Side-chain edits in a nanobody designed against a Borreliaceae ParA family ATPase

The target is a ParA family ATPase from Borreliaceae, possibly a single domain of it, with the sequence: MDEKKPEIISVSNIKGGVGKSILTIIFSYILKNMGKKVLVIDFDPQNSLTSYFFKYVKSLSKNNVYALLKENPNFNLDKYLSKINENIYLIPSHPNLHLFNKENTSYKELFLKYRLKKTLPDYKFDYVIIDTSLI

The starting nanobody, numbered sequentially like the target, is: QVQLQESGGGLVQAGGSLRLSCAASRSMHDLKEVNWYRQPPGMQRELVATIDNNDDTDYADSVKGRFTISRDRARNTVYLQMNSLKPEDTGVYYCNAVRYDPVLGRIQGYWGQGTQVTVSS

All structures and rankings here are computed, so they reflect predicted interface quality and no measurement of affinity.

The first trial, Glu33Arg in the binder's CDR1, ranks far lower than the starting design, which serves as the baseline. Glu33 lies against target Leu60 and Ser61, forming hydrogen bonds with the backbone of both and with the Ser61 side chain. With arginine, the complex cannot be modelled reliably. A carboxylate can accept hydrogen bonds from backbone amides and a serine hydroxyl, whereas arginine is a donor, which may explain the loss.

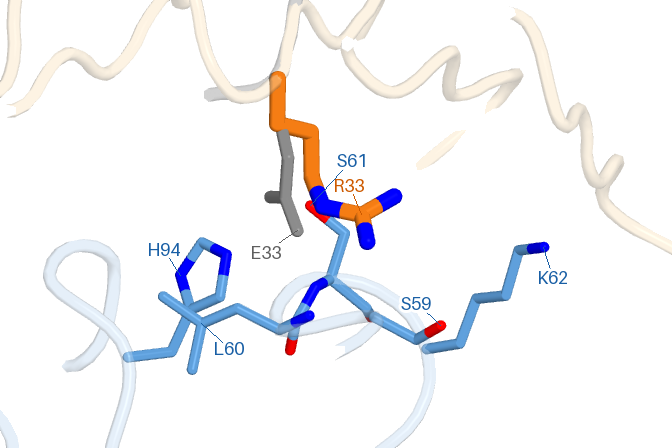
Glu33Arg, laid onto the earlier design's pose, is shown near target Leu60, Ser61 and His94, with the old side chain gray, the new one orange and target residues blue. Dashes in these pictures mark polar contacts in a single prediction; the discussion ignores those that don't recur across predictions.

Glu33Asn also ranks far lower, and its binding pose is uncertain. Asparagine can accept hydrogen bonds, but it is neutral and one carbon shorter than glutamate. Polarity alone appears insufficient to hold the target's Leu60–Ser61 segment.

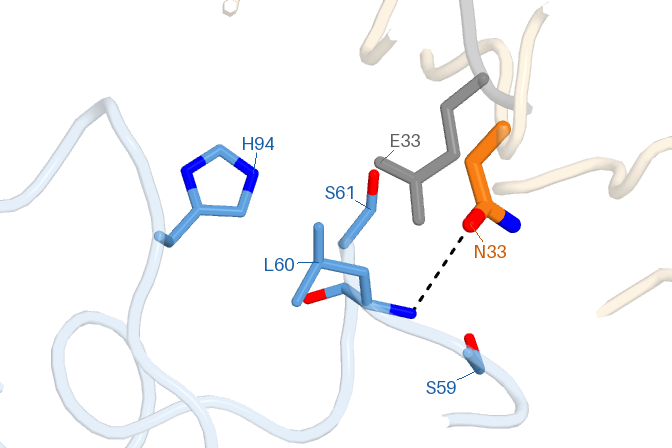
Glu33Asn is shown with target Ser59, Leu60, Ser61 and His94.

With Glu33Phe, the design ranks far worse and has no dependable placement on the target. A phenyl ring could in principle cover target Leu60, but it cannot replace any of glutamate's side-chain hydrogen bonds.

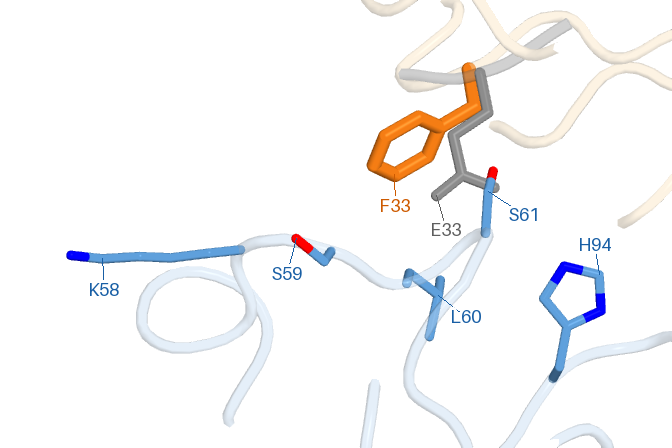
Glu33Phe appears beside target Lys58, Leu60, Ser61 and His94.

Glu33Tyr likewise ranks far below the baseline, again without a well-defined complex. Tyrosine adds a hydroxyl to the ring, but this neutral group sits at the tip of a long, rigid side chain and is probably a poor stand-in for the carboxylate.

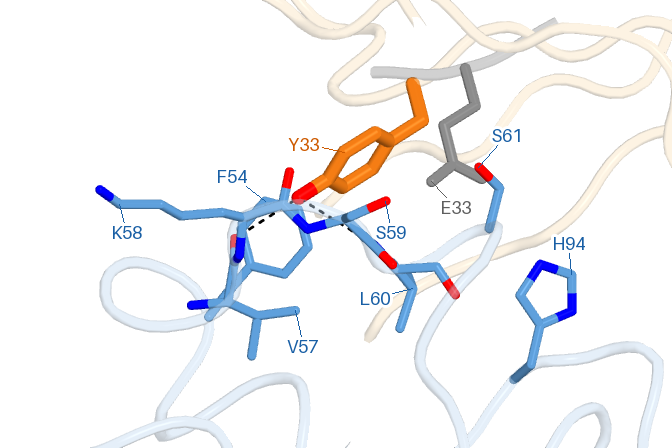
Glu33Tyr is drawn among target Phe54, Val57, Leu60, Ser61 and His94.

Glu33Met ranks far worse and leaves the pose unresolved. Methionine is unbranched, flexible and close to glutamate in length, so the result suggests that target Leu60 and Ser61 call for the acidic end group as well as a suitable shape.

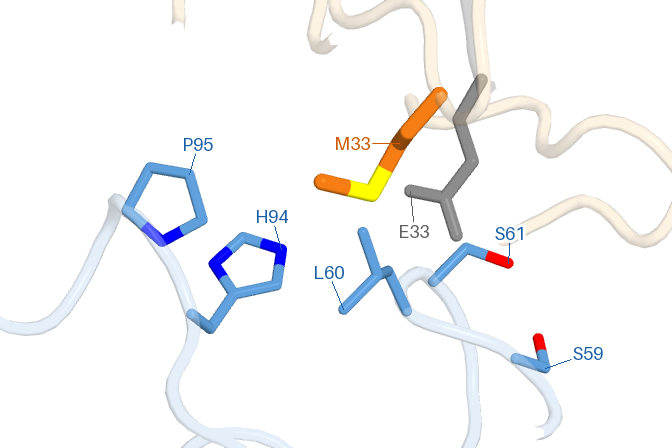
Glu33Met is shown near target Leu60, Ser61, His94 and Pro95.

Gly105Leu, in CDR3, ranks about level with the baseline and is not kept. Glycine only grazes target Ser51, and leucine does no more. The added hydrophobic group seems to find no surface to bury itself against.

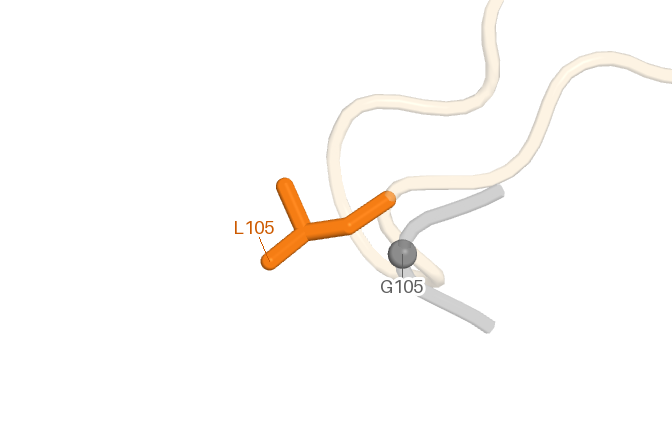
Gly105Leu is shown with no target residue close enough to draw.

Further along CDR3, Gly109Pro ranks lower. The glycine makes only a glancing contact with target Pro95, yet with proline no reliable pose emerges. Proline restricts the backbone and removes its amide hydrogen, so the cost may lie in the shape of the loop that presents binder Ile107 to the target.

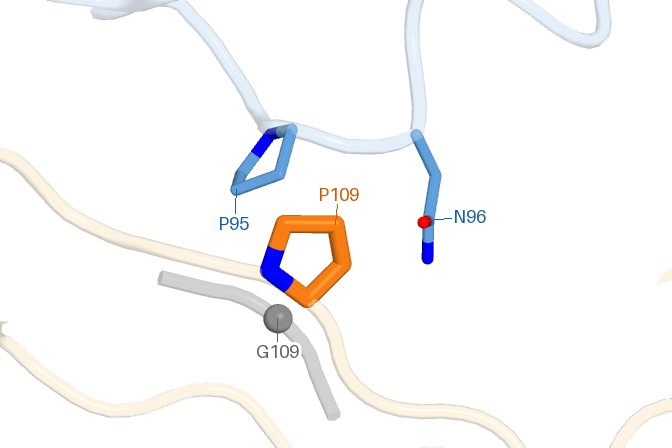
Gly109Pro is drawn with target Pro95 and Asn96.

Asp52Ile in CDR2 leaves the rank essentially unchanged. Aspartate has no consistent contact with the target, and isoleucine merely brushes target Lys58. The position appears too peripheral for this exchange to matter, and the starting design remains the baseline.

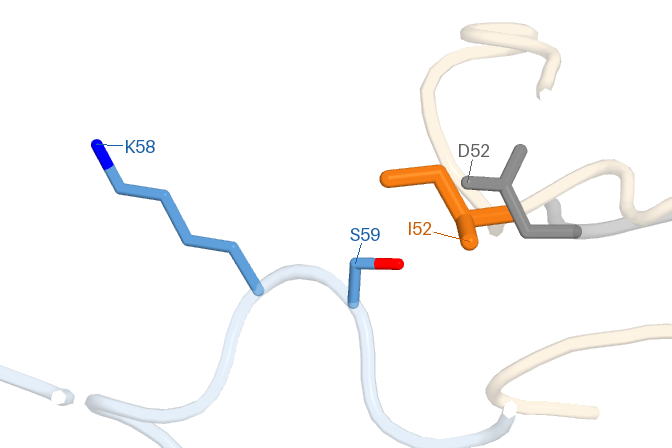
Asp52Ile appears near target Lys58 and Ser59.

Val98Ile in CDR3 ranks higher and becomes the baseline. Valine rests on target Pro95, while isoleucine, one carbon larger, lightly touches target Leu60, Ser61, His94 and Pro95. Elsewhere, binder Leu47 gains contact with target Lys62, binder Glu33 no longer lies closely against target Ser61, and binder Tyr37 loses its hydrogen bond to target Asn96. Isoleucine may fill the local space more fully while keeping valine's branching, although these mixed changes do not establish the cause.

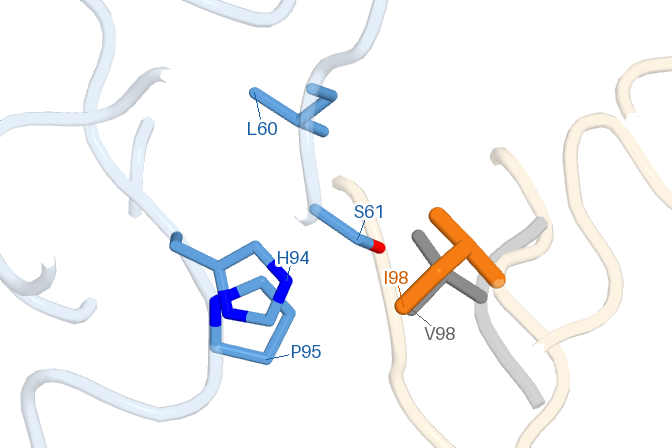
Val98Ile is shown with target Leu60, Ser61, His94 and Pro95.

On this new baseline, Tyr100Phe ranks worse. Both CDR3 rings lie against target Ser51 and Phe54, so removing the hydroxyl costs no evident direct contact. The surrounding changes that accompanied Val98Ile reverse: binder Glu33 and Tyr37 recover their contacts, and binder Leu47 leaves target Lys62. The contacts offer no clear explanation for the drop.

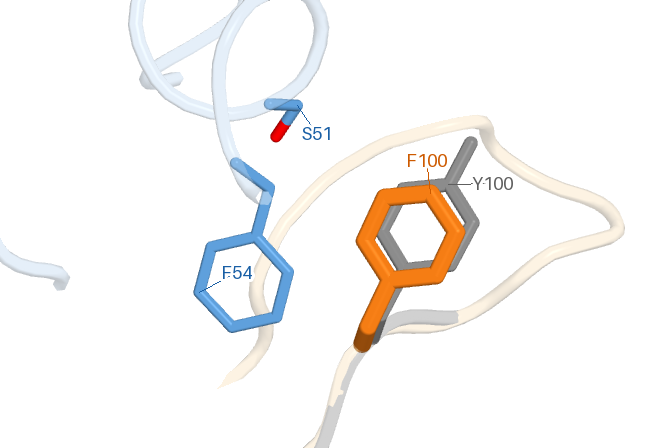
Tyr100Phe is drawn beside target Ser51 and Phe54.

Arg106Tyr, also in CDR3, ranks lower. Arginine skims target Gln46, Asn47 and Ser51, whereas tyrosine reaches only Ser51. The same three surrounding contacts revert as with Tyr100Phe, and binder Asn96 gains a hydrogen bond to the target's own Asn96. The flexible, charged arginine may suit this polar edge better than a ring, though its contacts are faint.

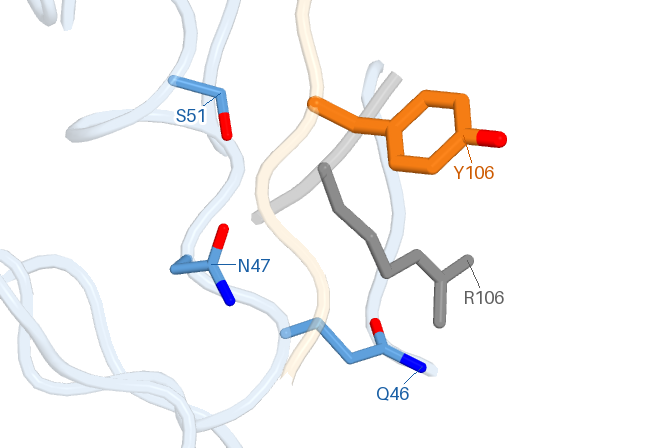
Arg106Tyr is shown with target Gln46, Asn47 and Ser51.

Glu33Ser ranks far lower, with no trustworthy pose. In the baseline, glutamate still rests on target Leu60 and keeps its hydrogen bonds to Leu60 and Ser61. Serine is small enough that crowding is unlikely, which points to the loss of glutamate's reach and charge, as the earlier replacements also suggest.

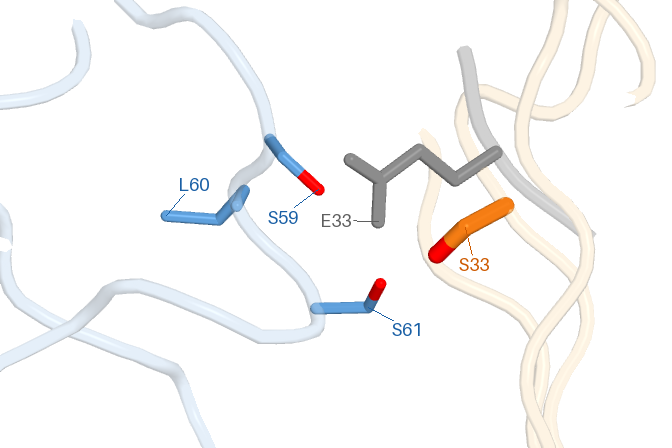
Glu33Ser appears with target Ser59, Leu60 and Ser61.

Tyr59Phe in CDR2 ranks on a par with the baseline and is not carried forward. Either ring makes only marginal contact with target Lys62, so the hydroxyl seems dispensable. Binder Tyr37 regains its hydrogen bond to target Asn96 and binder Ile107 settles against target Ser51, without a benefit in rank.

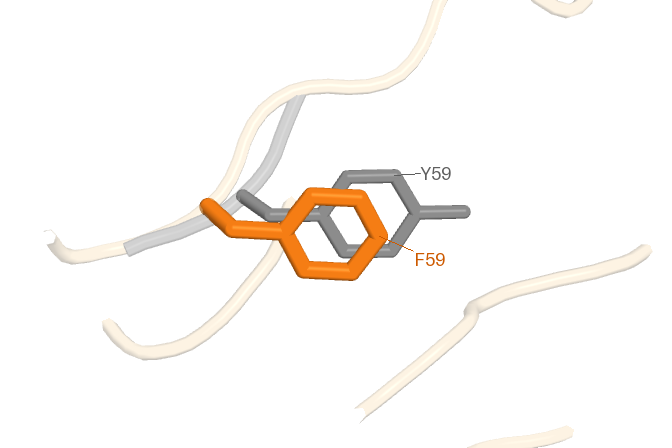
Tyr59Phe is shown with no target residue near enough to be included.

Ile107Leu in CDR3 ranks better, and it joins Val98Ile in the baseline. Isoleucine sits against target Asn47, Thr50, Phe54, Leu60 and Pro95, while its backbone forms hydrogen bonds with target Asn47 and Ser51. Leucine keeps those bonds but shows no steady side-chain packing in this model. Elsewhere, binder Arg45 meets target Leu99, binder Trp111 meets target Asn96, and binder Lys32 trades packing on target Phe54 for a hydrogen bond to its backbone. Moving the side-chain branch outward may let the whole nanobody seat differently, since the local contacts do not account for the gain.

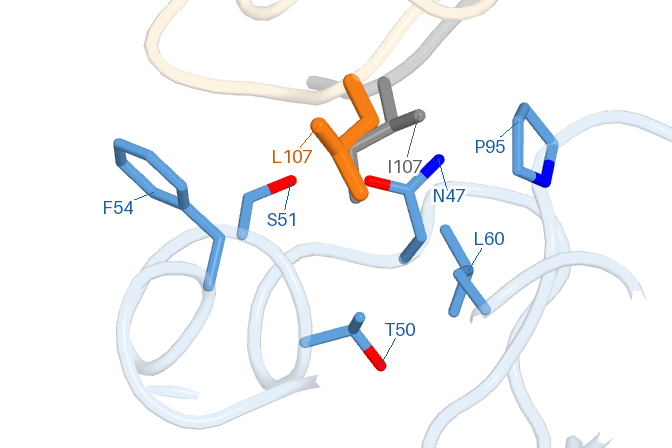
Ile107Leu is drawn among target Asn47, Thr50, Ser51, Phe54, Leu60 and Pro95.

Leu107Asn ranks far worse, and the complex is no longer placed with confidence. Asparagine resembles leucine in shape and has the same backbone groups for bonding to target Asn47 and Ser51. Its polar amide, however, is probably ill suited to the hydrophobic patch formed by target Phe54, Leu60 and Pro95.

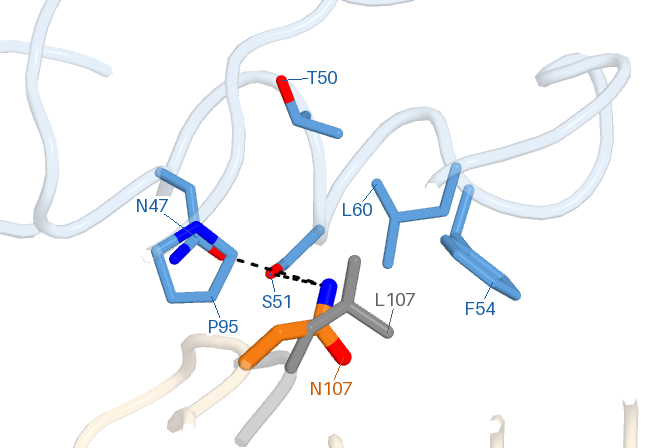
Leu107Asn is shown among target Asn47, Thr50, Ser51, Phe54, Leu60 and Pro95.

Ile98Met ranks far lower. Isoleucine rests on target Pro95 in the current baseline, while methionine yields no settled pose. Valine and isoleucine both branch close to the backbone, so this site seems to prefer a compact, stiff hydrophobic group to a longer, flexible one.

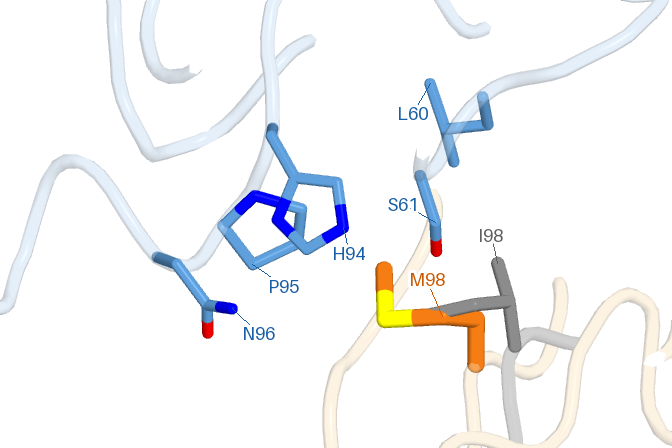
Ile98Met appears with target Leu60, Ser61, His94, Pro95 and Asn96.

Tried again with Leu107 present, Tyr100Phe ranks about the same as the baseline and is not adopted. Tyrosine contacts target Phe54, and phenylalanine contacts both Phe54 and Ser51. Binder Arg45 and Trp111 shift from target Leu99 to target Phe100. Given the earlier drop, any value in the hydroxyl appears to depend on the rest of the design.

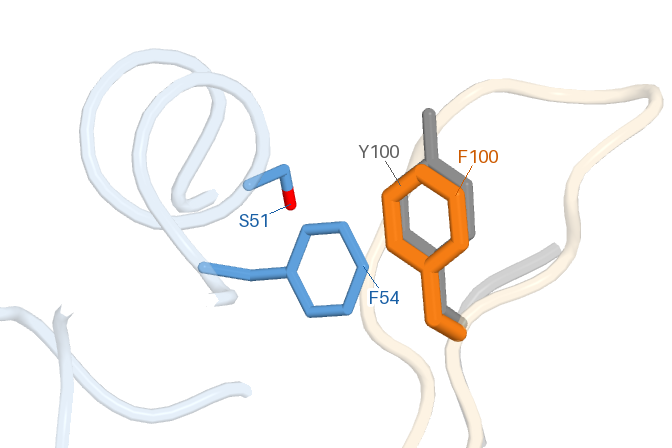
Tyr100Phe, in the Leu107 background, is drawn with target Ser51 and Phe54.

Lys32Glu in CDR1 ranks higher and is kept. Lysine forms hydrogen bonds with the backbone of target Phe54 and Val57, whereas glutamate lies against Phe54. The neighbouring binder Glu33 also rearranges: it gives up its contact with target Leu60, its hydrogen bond to that residue's backbone and its bond to the Ser61 side chain, and it now rests on target Ser61 and His94, with a hydrogen bond to His94. The gain may come from this rearrangement or from placing a negative charge near a lysine-rich stretch of the target, although no salt bridge is evident.

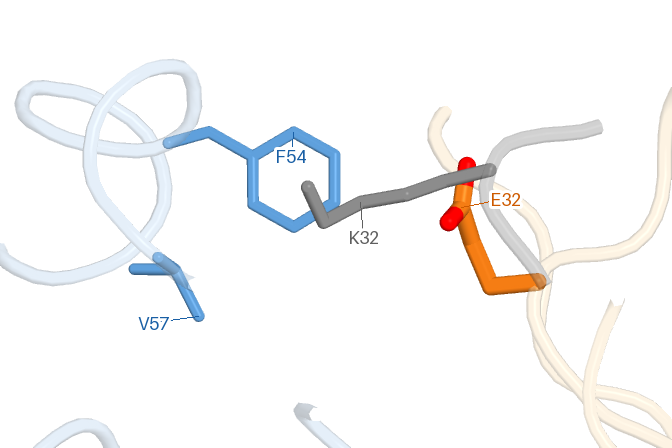
Lys32Glu is shown beside target Phe54 and Val57.

The best design overall carries Lys32Glu/Val98Ile/Ile107Leu and ranks far higher than the start, with moderate confidence in its predicted interface. Its sequence is: QVQLQESGGGLVQAGGSLRLSCAASRSMHDLEEVNWYRQPPGMQRELVATIDNNDDTDYADSVKGRFTISRDRARNTVYLQMNSLKPEDTGVYYCNAIRYDPVLGRLQGYWGQGTQVTVSS

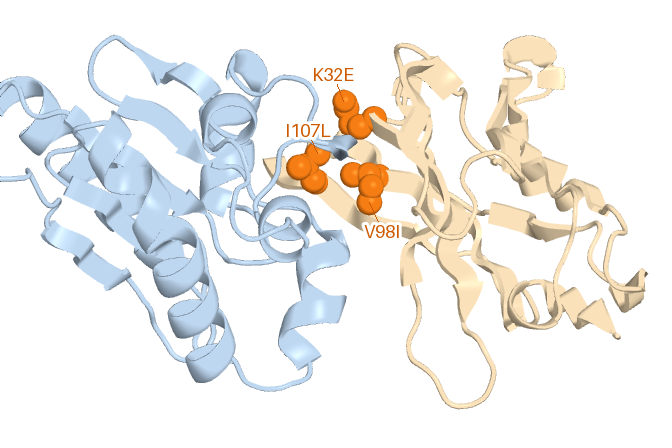
The final complex has the target in pale blue and the binder in pale orange, with side chains that differ from the start as orange spheres.

The predictions favor a binder that covers the target's hydrophobic patch with well-fitted aliphatic side chains and meets its rim with polar groups. Leucine is preferred at binder position 107, where in the final model it lies against target Asn47, Phe54, Leu60 and Pro95 while its backbone bonds to Asn47 and Ser51. Isoleucine is preferred at binder position 98, against target His94 and Pro95. Binder position 33 needs glutamate beside target Ser61 and His94, since every replacement tried ranks far lower. Target Phe54 is flanked by binder Glu32, which is favored over lysine, and by the ring at binder position 100, where tyrosine is the safer choice. Binder Tyr37 and Asn96 form hydrogen bonds with target Asn96, and binder Tyr37 and Trp111 cover target Leu99, though these three binder residues were never varied.

The same predictions argue against a polar residue such as asparagine at binder position 107, methionine at 98, proline at 109 and tyrosine in place of Arg106. More hydrophobic side chains at the peripheral binder positions 52, 59 and 105 bring no predicted benefit, which suggests that hydrophobic surface helps only where this target offers a close fit for it.